# Reading the interface between a nanobody and toxin RelG

The target is toxin RelG from Methylobacteriaceae: MGKDLVFTRAAARTLSRMPRDTEDLIRRKLRQYASDPASLANNVKALKGEGERCRLRIGDWRAVFTIEADRIIVHAVGPRGSIYG

The starting binder is a nanobody: EVQLVESGGGVVQPGGSLRLSCAASGFTLGDYYMYWYRQAAGIERELIAYIDDDGDTYYVDSVKGRFTISRDNSENTMYLQMNSLRAEDTGLYYCARDEGSDLVYENSTRGIDHWGQGTLVTVSS

The two are predicted to dock like this:
Amino acid sequence: MGKDLVFTRAAARTLSRMPRDTEDLIRRKLRQYASDPASLANNVKALKGEGERCRLRIGDWRAVFTIEADRIIVHAVGPRGSIYG
Amino acid sequence: EVQLVESGGGVVQPGGSLRLSCAASGFTLGDYYMYWYRQAAGIERELIAYIDDDGDTYYVDSVKGRFTISRDNSENTMYLQMNSLRAEDTGLYYCARDEGSDLVYENSTRGIDHWGQGTLVTVSS
């Protein structure tokens, strides 16, 4: 079994306010990563100077997350560039 | 004492509708993330939908477009309107209160501190 997928309230709120198709895509990719990280390994990079934070590339979007033993915590979702800067 | 009491379950035919209620006492329902879960026989409870403290909602794919979560803060009650019901919607439906953390769990019961007793929904021809 994969890890639990968890969102901060801020990340969840950002997703709920996106167009439905965009929210659905982002949530599907995050679920895919949580259950089978290898399937999206090429889409993940560690973020320099951000401690344990990584980002997942989903088309023009990025999700910033951390990995714990039993869960993946999504901290932010945003368009390319907005999360790096 | 925090209490959650579900009602509105019953037997319906496929394609039918039901409206579930979750009456809350001992706390202000609108200050919390509130959840609906369901449990079919032999399966763990699964998340169906939630409504956050700002009124924003989330639905899992299997019910999106068919189920609507809402609340009435003056009656301290949450609702689940279920339309276009299918056999796979059969199960015991629970309302649940978030523990008040800054985290929202998509696919587990972690983060829930209070459950109702459940109301049974049976969809059969």

The site includes a target strand running from D4 to T8, with D70, R71 and I73 nearby. Beside it lies a helical surface bearing A12, D24 and many arginines, including R9, R13, R17, R27 and R31. Numbering is sequential along each chain and follows no antibody scheme. Every structure here, like every gain, loss or tie, is computed rather than measured.

## 1. Y58F and V104A

Q: Binder Y58, in CDR2, rests against target R27. V104, in CDR3, pairs its backbone with target F7 and touches R9 and A12. What do Y58F and V104A together do to predicted affinity?

A: They reduce it, and the starting design remains the running best. The mutant cannot be placed reliably on the target. Alanine may leave a gap beside A12, but this pair alone cannot show which mutation is responsible.

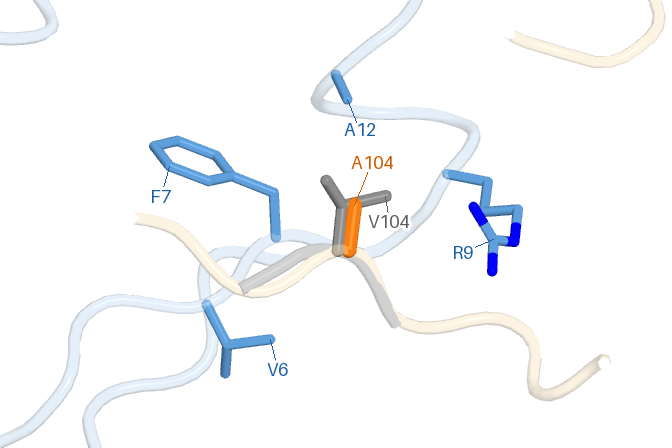
V104A beside target V6, F7, R9 and A12, with the old side chain gray, the new one orange and target residues blue. Dashes in these pictures mark polar contacts in a single prediction; the description keeps to bonds found in a majority of the models.

## 2. S108R

Q: Binder S108, in CDR3, hydrogen-bonds to target D4. Does the S108R mutant bind more tightly than the running best?

A: No; predicted binding is weaker. No dependable structure emerges, so contacts cannot explain the loss. Arginine could in principle pair with D4, but it may be too long for the space serine occupies.

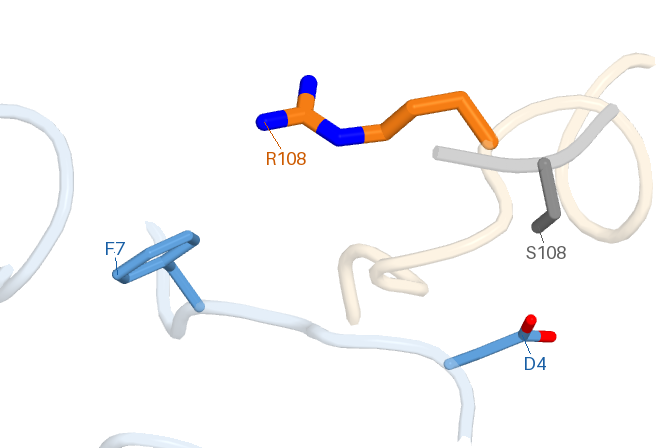
S108R laid onto the earlier design's pose, with target D4 and F7.

## 3. Y33W

Q: Binder Y33, in CDR1, lies against target R9. So if I introduce Y33W, does binding go down?

A: No, predicted binding rises sharply, and this mutant becomes the running best. W33 keeps the contact with R9 and also reaches target A12, although binder E106 stops packing against target R31. The larger ring probably covers more of the helix, offering a broad face to arginine and a nonpolar surface to alanine.

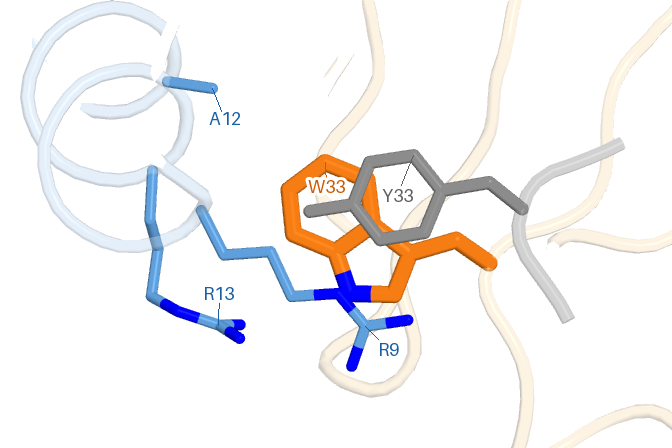
Y33W with target R9, A12 and R13.

## 4. Y58F

Q: Binder Y58 still leans on target R27. Would Y58F alone be likely to compromise the binder's hold?

A: Unlikely; the computed hold stays about the same, and the running best keeps tyrosine. F58 also lies against R27, suggesting that the ring matters more than the hydroxyl. This points to V104A as the likelier cause of the first mutant's loss, although that mutant lacks W33.

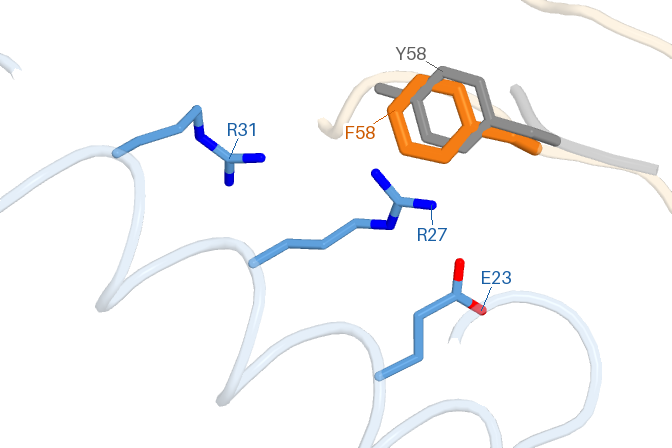
Y58F with target E23, R27 and R31.

## 5. D98Q

Q: In the running best, CDR3 residue D98 forms a salt bridge with target R9. Could you check whether D98Q gives the target a stronger partner?

A: It gives a weaker one, by prediction, so D98 stays. Q98 only grazes R9. Glutamine can form hydrogen bonds but has no charge, and the lost attraction to arginine probably accounts for the decline.

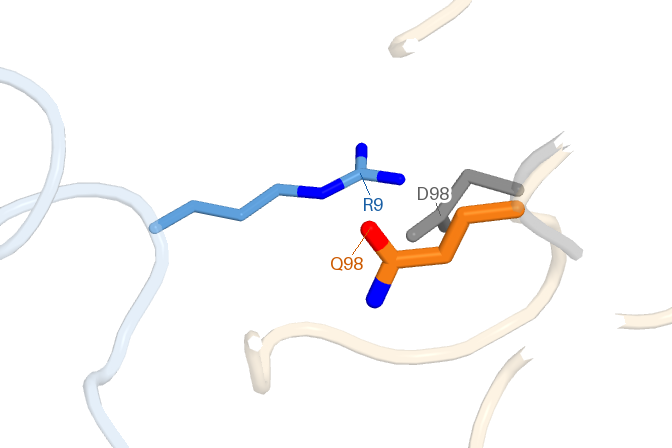
D98Q with target R9.

## 6. D54E and R110K

Q: Binder D54, in CDR2, forms a salt bridge with target R13. R110, in CDR3, pairs with target D70 but sits near the similarly charged R71. What do D54E and R110K do to affinity?

A: They raise predicted affinity, and both carry forward. E54 lies along R13 and forms salt bridges with both R13 and R17. K110 pairs with target D4, and binder E106 again packs against target R31. Glutamate's longer reach may help, as may reduced repulsion from R71, but neither mutation can be credited separately.

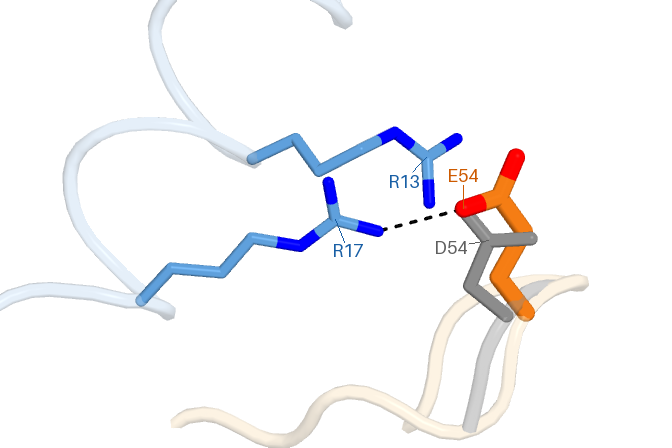
D54E with target R13 and R17.

## 7. Y105Q

Q: Binder Y105, in CDR3, covers target V6 and hydrogen-bonds to R71. Does the Y105Q mutant grip the target more tightly than the running best?

A: No; modelled binding is far weaker, and Y105 is retained. Q105 makes only glancing contact with target D4, L5, V6 and R71. Tyrosine probably suits this spot because its rigid ring shields valine while holding a hydroxyl toward arginine, which flexible glutamine cannot imitate.

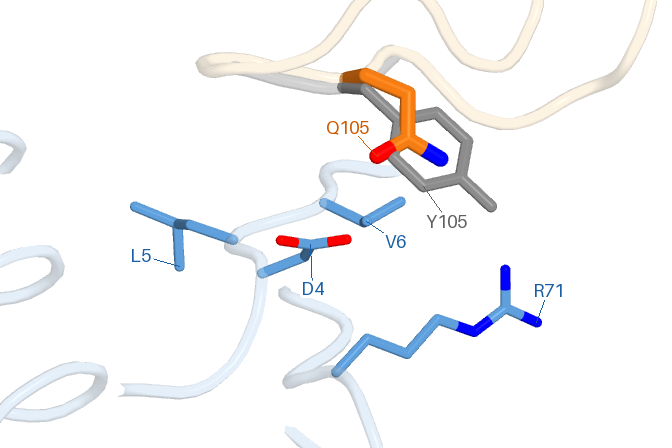
Y105Q with target D4, L5, V6 and R71.

## 8. S101R and D102E

Q: In CDR3, binder S101 makes a backbone hydrogen bond to target R9, and D102 bonds to R9 backbone to backbone. If I introduce S101R and D102E, does binding go down?

A: Yes, predicted binding drops, and neither is kept. R101 and E102 preserve those bonds, so the contacts leave the loss unexplained. An added positive charge near R9 or an altered loop shape could each contribute.

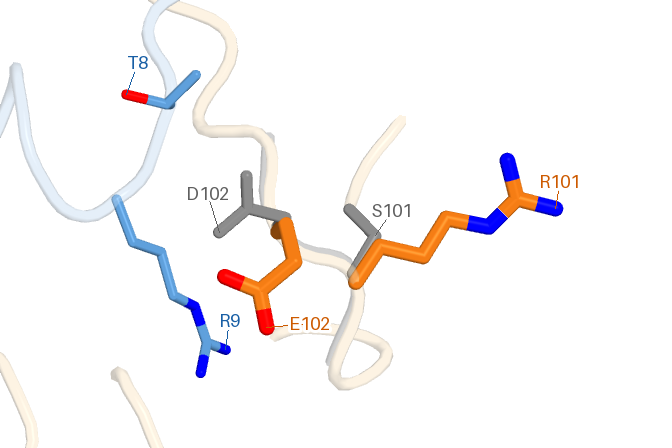
S101R and D102E with target T8 and R9.

## 9. N107E

Q: Binder N107, in CDR3, has no consistent contact with the target in the running best. Would N107E be likely to compromise the hold?

A: Unlikely; the hold is predicted to tighten, and E107 joins the running best. It forms a salt bridge with target R31 and hydrogen-bonds to the backbone of L5, while binder E106 gives up its contacts with both. The new arrangement apparently outweighs that loss and the cost of approaching negatively charged target D4.

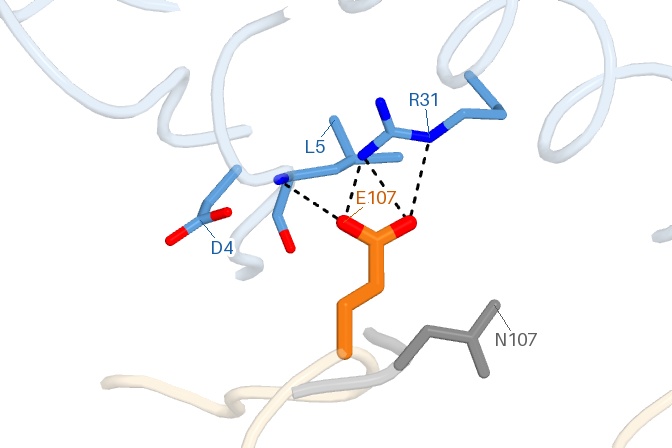
N107E with target D4, L5 and R31.

## 10. E107R

Q: Binder E107 now links target L5 and R31 while lying near D4. If you have time, could you check whether E107R makes a stronger partner?

A: It makes a weaker one in the calculation, so glutamate stays. R107 presses against R31, positive beside positive, and loses the L5 bond. Elsewhere, binder E106 regains its bond to L5, Y50 bonds to target R27 and Y105 touches target D4, while V104 leaves target A12. These shifts seemingly cannot make up for turning attraction into repulsion.

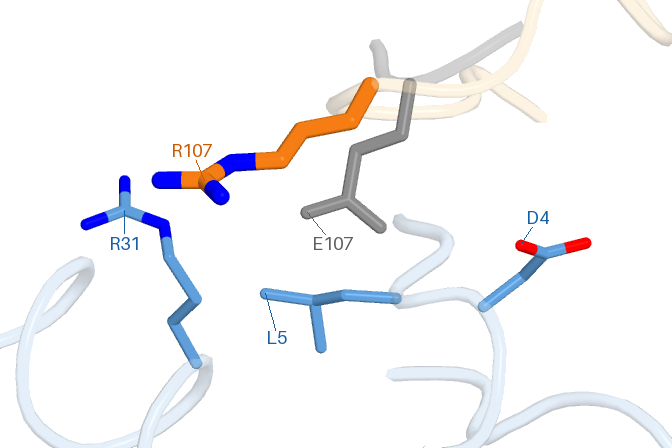
E107R with target D4, L5 and R31.

## 11. E107D

Q: Binder E107 bonds to the backbone of target L5 and pairs its charge with R31. Please excuse the basic question, but what does E107D do to affinity?

A: It greatly reduces predicted affinity, and E107 remains. D107 keeps the L5 bond but loses the salt bridge with R31, while binder framework residue D61 gains one with target R28. Aspartate is a carbon shorter and probably cannot span L5 and R31, so charge alone seems insufficient.

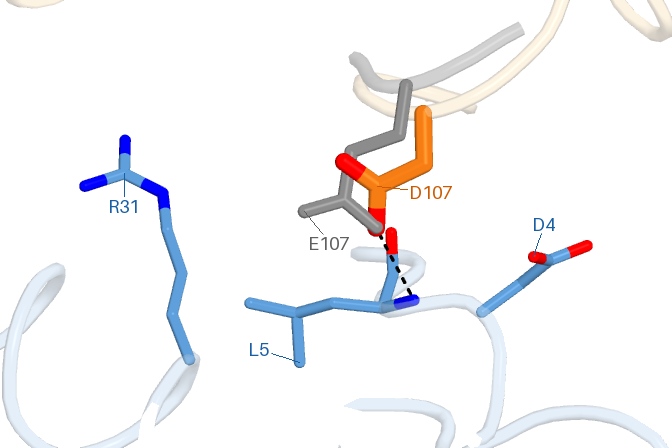
E107D with target D4, L5 and R31.

## 12. Y58F

Q: Binder Y58 continues to touch target R27, now with E54, E107 and K110 in place. Does the Y58F mutant bind more tightly in this setting?

A: No, computed binding is essentially unchanged, and the running best stands. F58 again rests against R27. The tie in both backgrounds suggests that the hydroxyl contributes little.

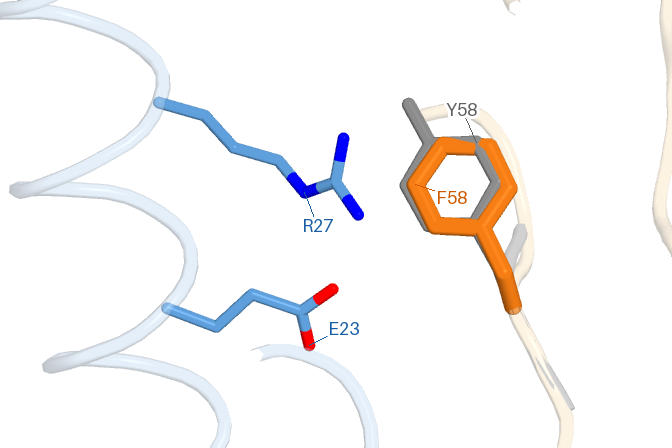
Y58F with target E23 and R27.

## 13. E54I

Q: Binder E54 lies along target R13 and forms salt bridges with R13 and R17. So if I introduce E54I, does binding go down?

A: Yes, it is predicted to drop, and E54 is kept. I54 still packs against R13, but the salt bridges disappear. Nonpolar contact is apparently a poor substitute for a negative charge between these arginines.

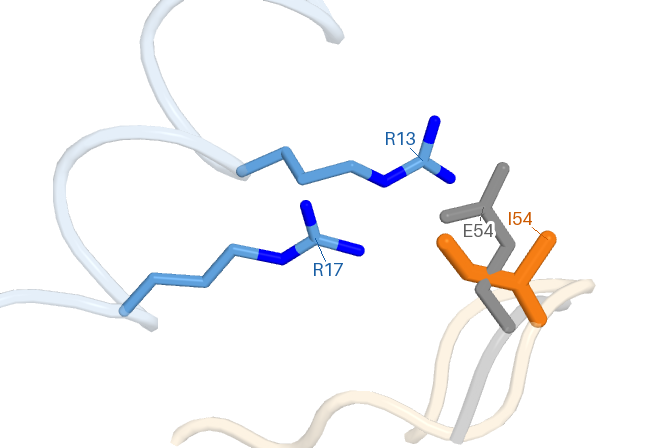
E54I with target R13 and R17.

## 14. D102I

Q: Binder D102 meets target R9 through a hydrogen bond between their backbones. Would D102I be likely to compromise the hold?

A: Yes, the predicted hold weakens severely, and the mutation is dropped. The mutant has no trustworthy placement from which to read contacts. Isoleucine removes a negative charge and adds a branched, nonpolar side chain, either of which might disturb this part of CDR3.

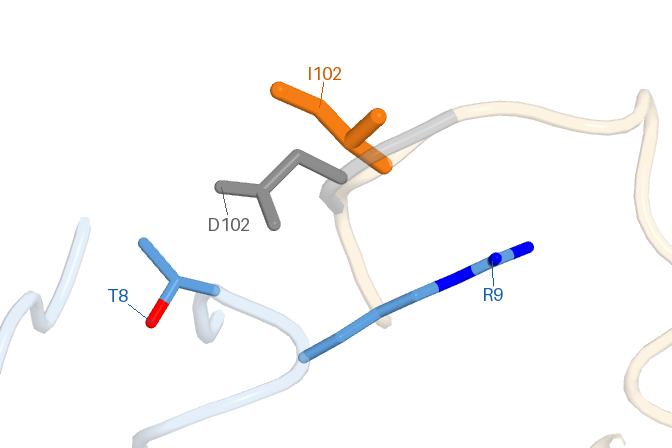
D102I with target T8 and R9.

## 15. D102S

Q: Starting again from binder D102 and its backbone bond to target R9, could you check whether D102S gives the target a stronger partner?

A: The prediction is a much weaker one, so aspartate stays. S102 keeps the backbone bond. Farther along, binder E107 loses its bond to target L5 and moves away from D4, while E106 regains L5 and R31. Since small, polar serine also fares poorly, bulk alone is an unlikely explanation. Aspartate may shape the loop or complement the positive surface nearby.

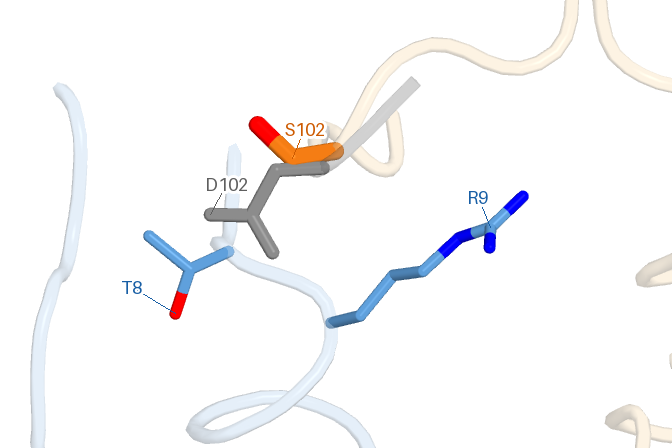
D102S with target T8 and R9.

## 16. L103H

Q: Binder L103, in CDR3, nestles against target V6 and T8. What does L103H do to affinity?

A: It lowers predicted affinity steeply, and L103 remains. H103 touches target V6 and I73 and hydrogen-bonds to R71, but leaves T8. Binder E107 also loses its L5 bond and its proximity to D4. This face of the strand probably prefers nonpolar leucine, and a new hydrogen bond need not repay disrupted packing.

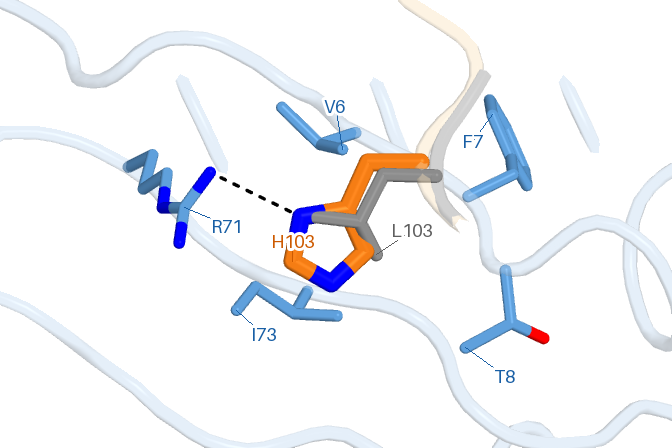
L103H with target V6, F7, T8, R71 and I73.

## 17. D98R

Q: Binder D98 still forms its salt bridge with target R9. Does the D98R mutant bind more tightly than the running best?

A: No; predicted binding is far weaker, and D98 is retained. No reliable arrangement of the complex emerges, but repulsion from R9 would fit the pattern here: removing the negative charge hurts, and reversing it appears to hurt more.

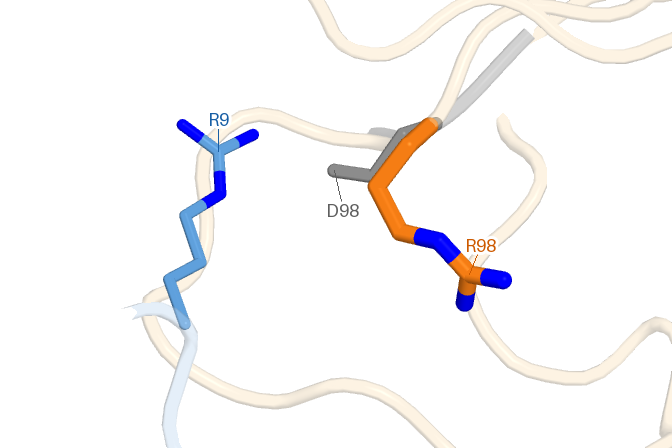
D98R with target R9.

## The overall best and what the target wants

The overall best carries Y33W, D54E, N107E and R110K. It is predicted to bind far better than the start, with a confidently modelled interface.

Its sequence is: EVQLVESGGGVVQPGGSLRLSCAASGFTLGDYWMYWYRQAAGIERELIAYIDDEGDTYYVDSVKGRFTISRDNSENTMYLQMNSLRAEDTGLYYCARDEGSDLVYEESTKGIDHWGQGTLVTVSS

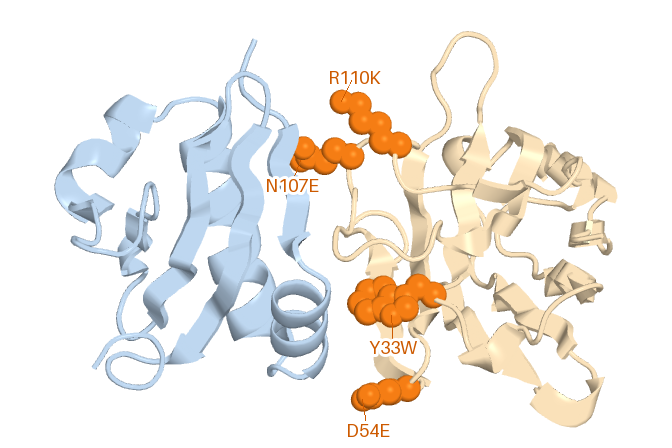
The whole final complex, with the target pale blue, the binder pale orange and side chains that differ from the start as orange spheres.

The predictions favor a binder that meets the target's arginines with acidic side chains of suitable length. Binder D98 pairs with target R9, E54 with R13 and R17, and E107 with R31. Binder D52, D53, D56 and E106 add further salt bridges, though no mutant tests them, and K110 pairs with target D4.

Along the target strand, the predictions favor backbone pairing through binder D102 and V104, with aspartate kept at 102 and probably valine at 104. They also favor leucine at 103 and tyrosine at 105 over target V6. On the helices, tryptophan at binder position 33 suits target R9 and A12, while either tyrosine or phenylalanine serves at 58.

The changes to avoid, by these predictions, are arginine at binder positions 98, 107 or 108, loss of the acid at 54, 98 or 102, a shorter acid at 107, and polar replacements for L103 or Y105.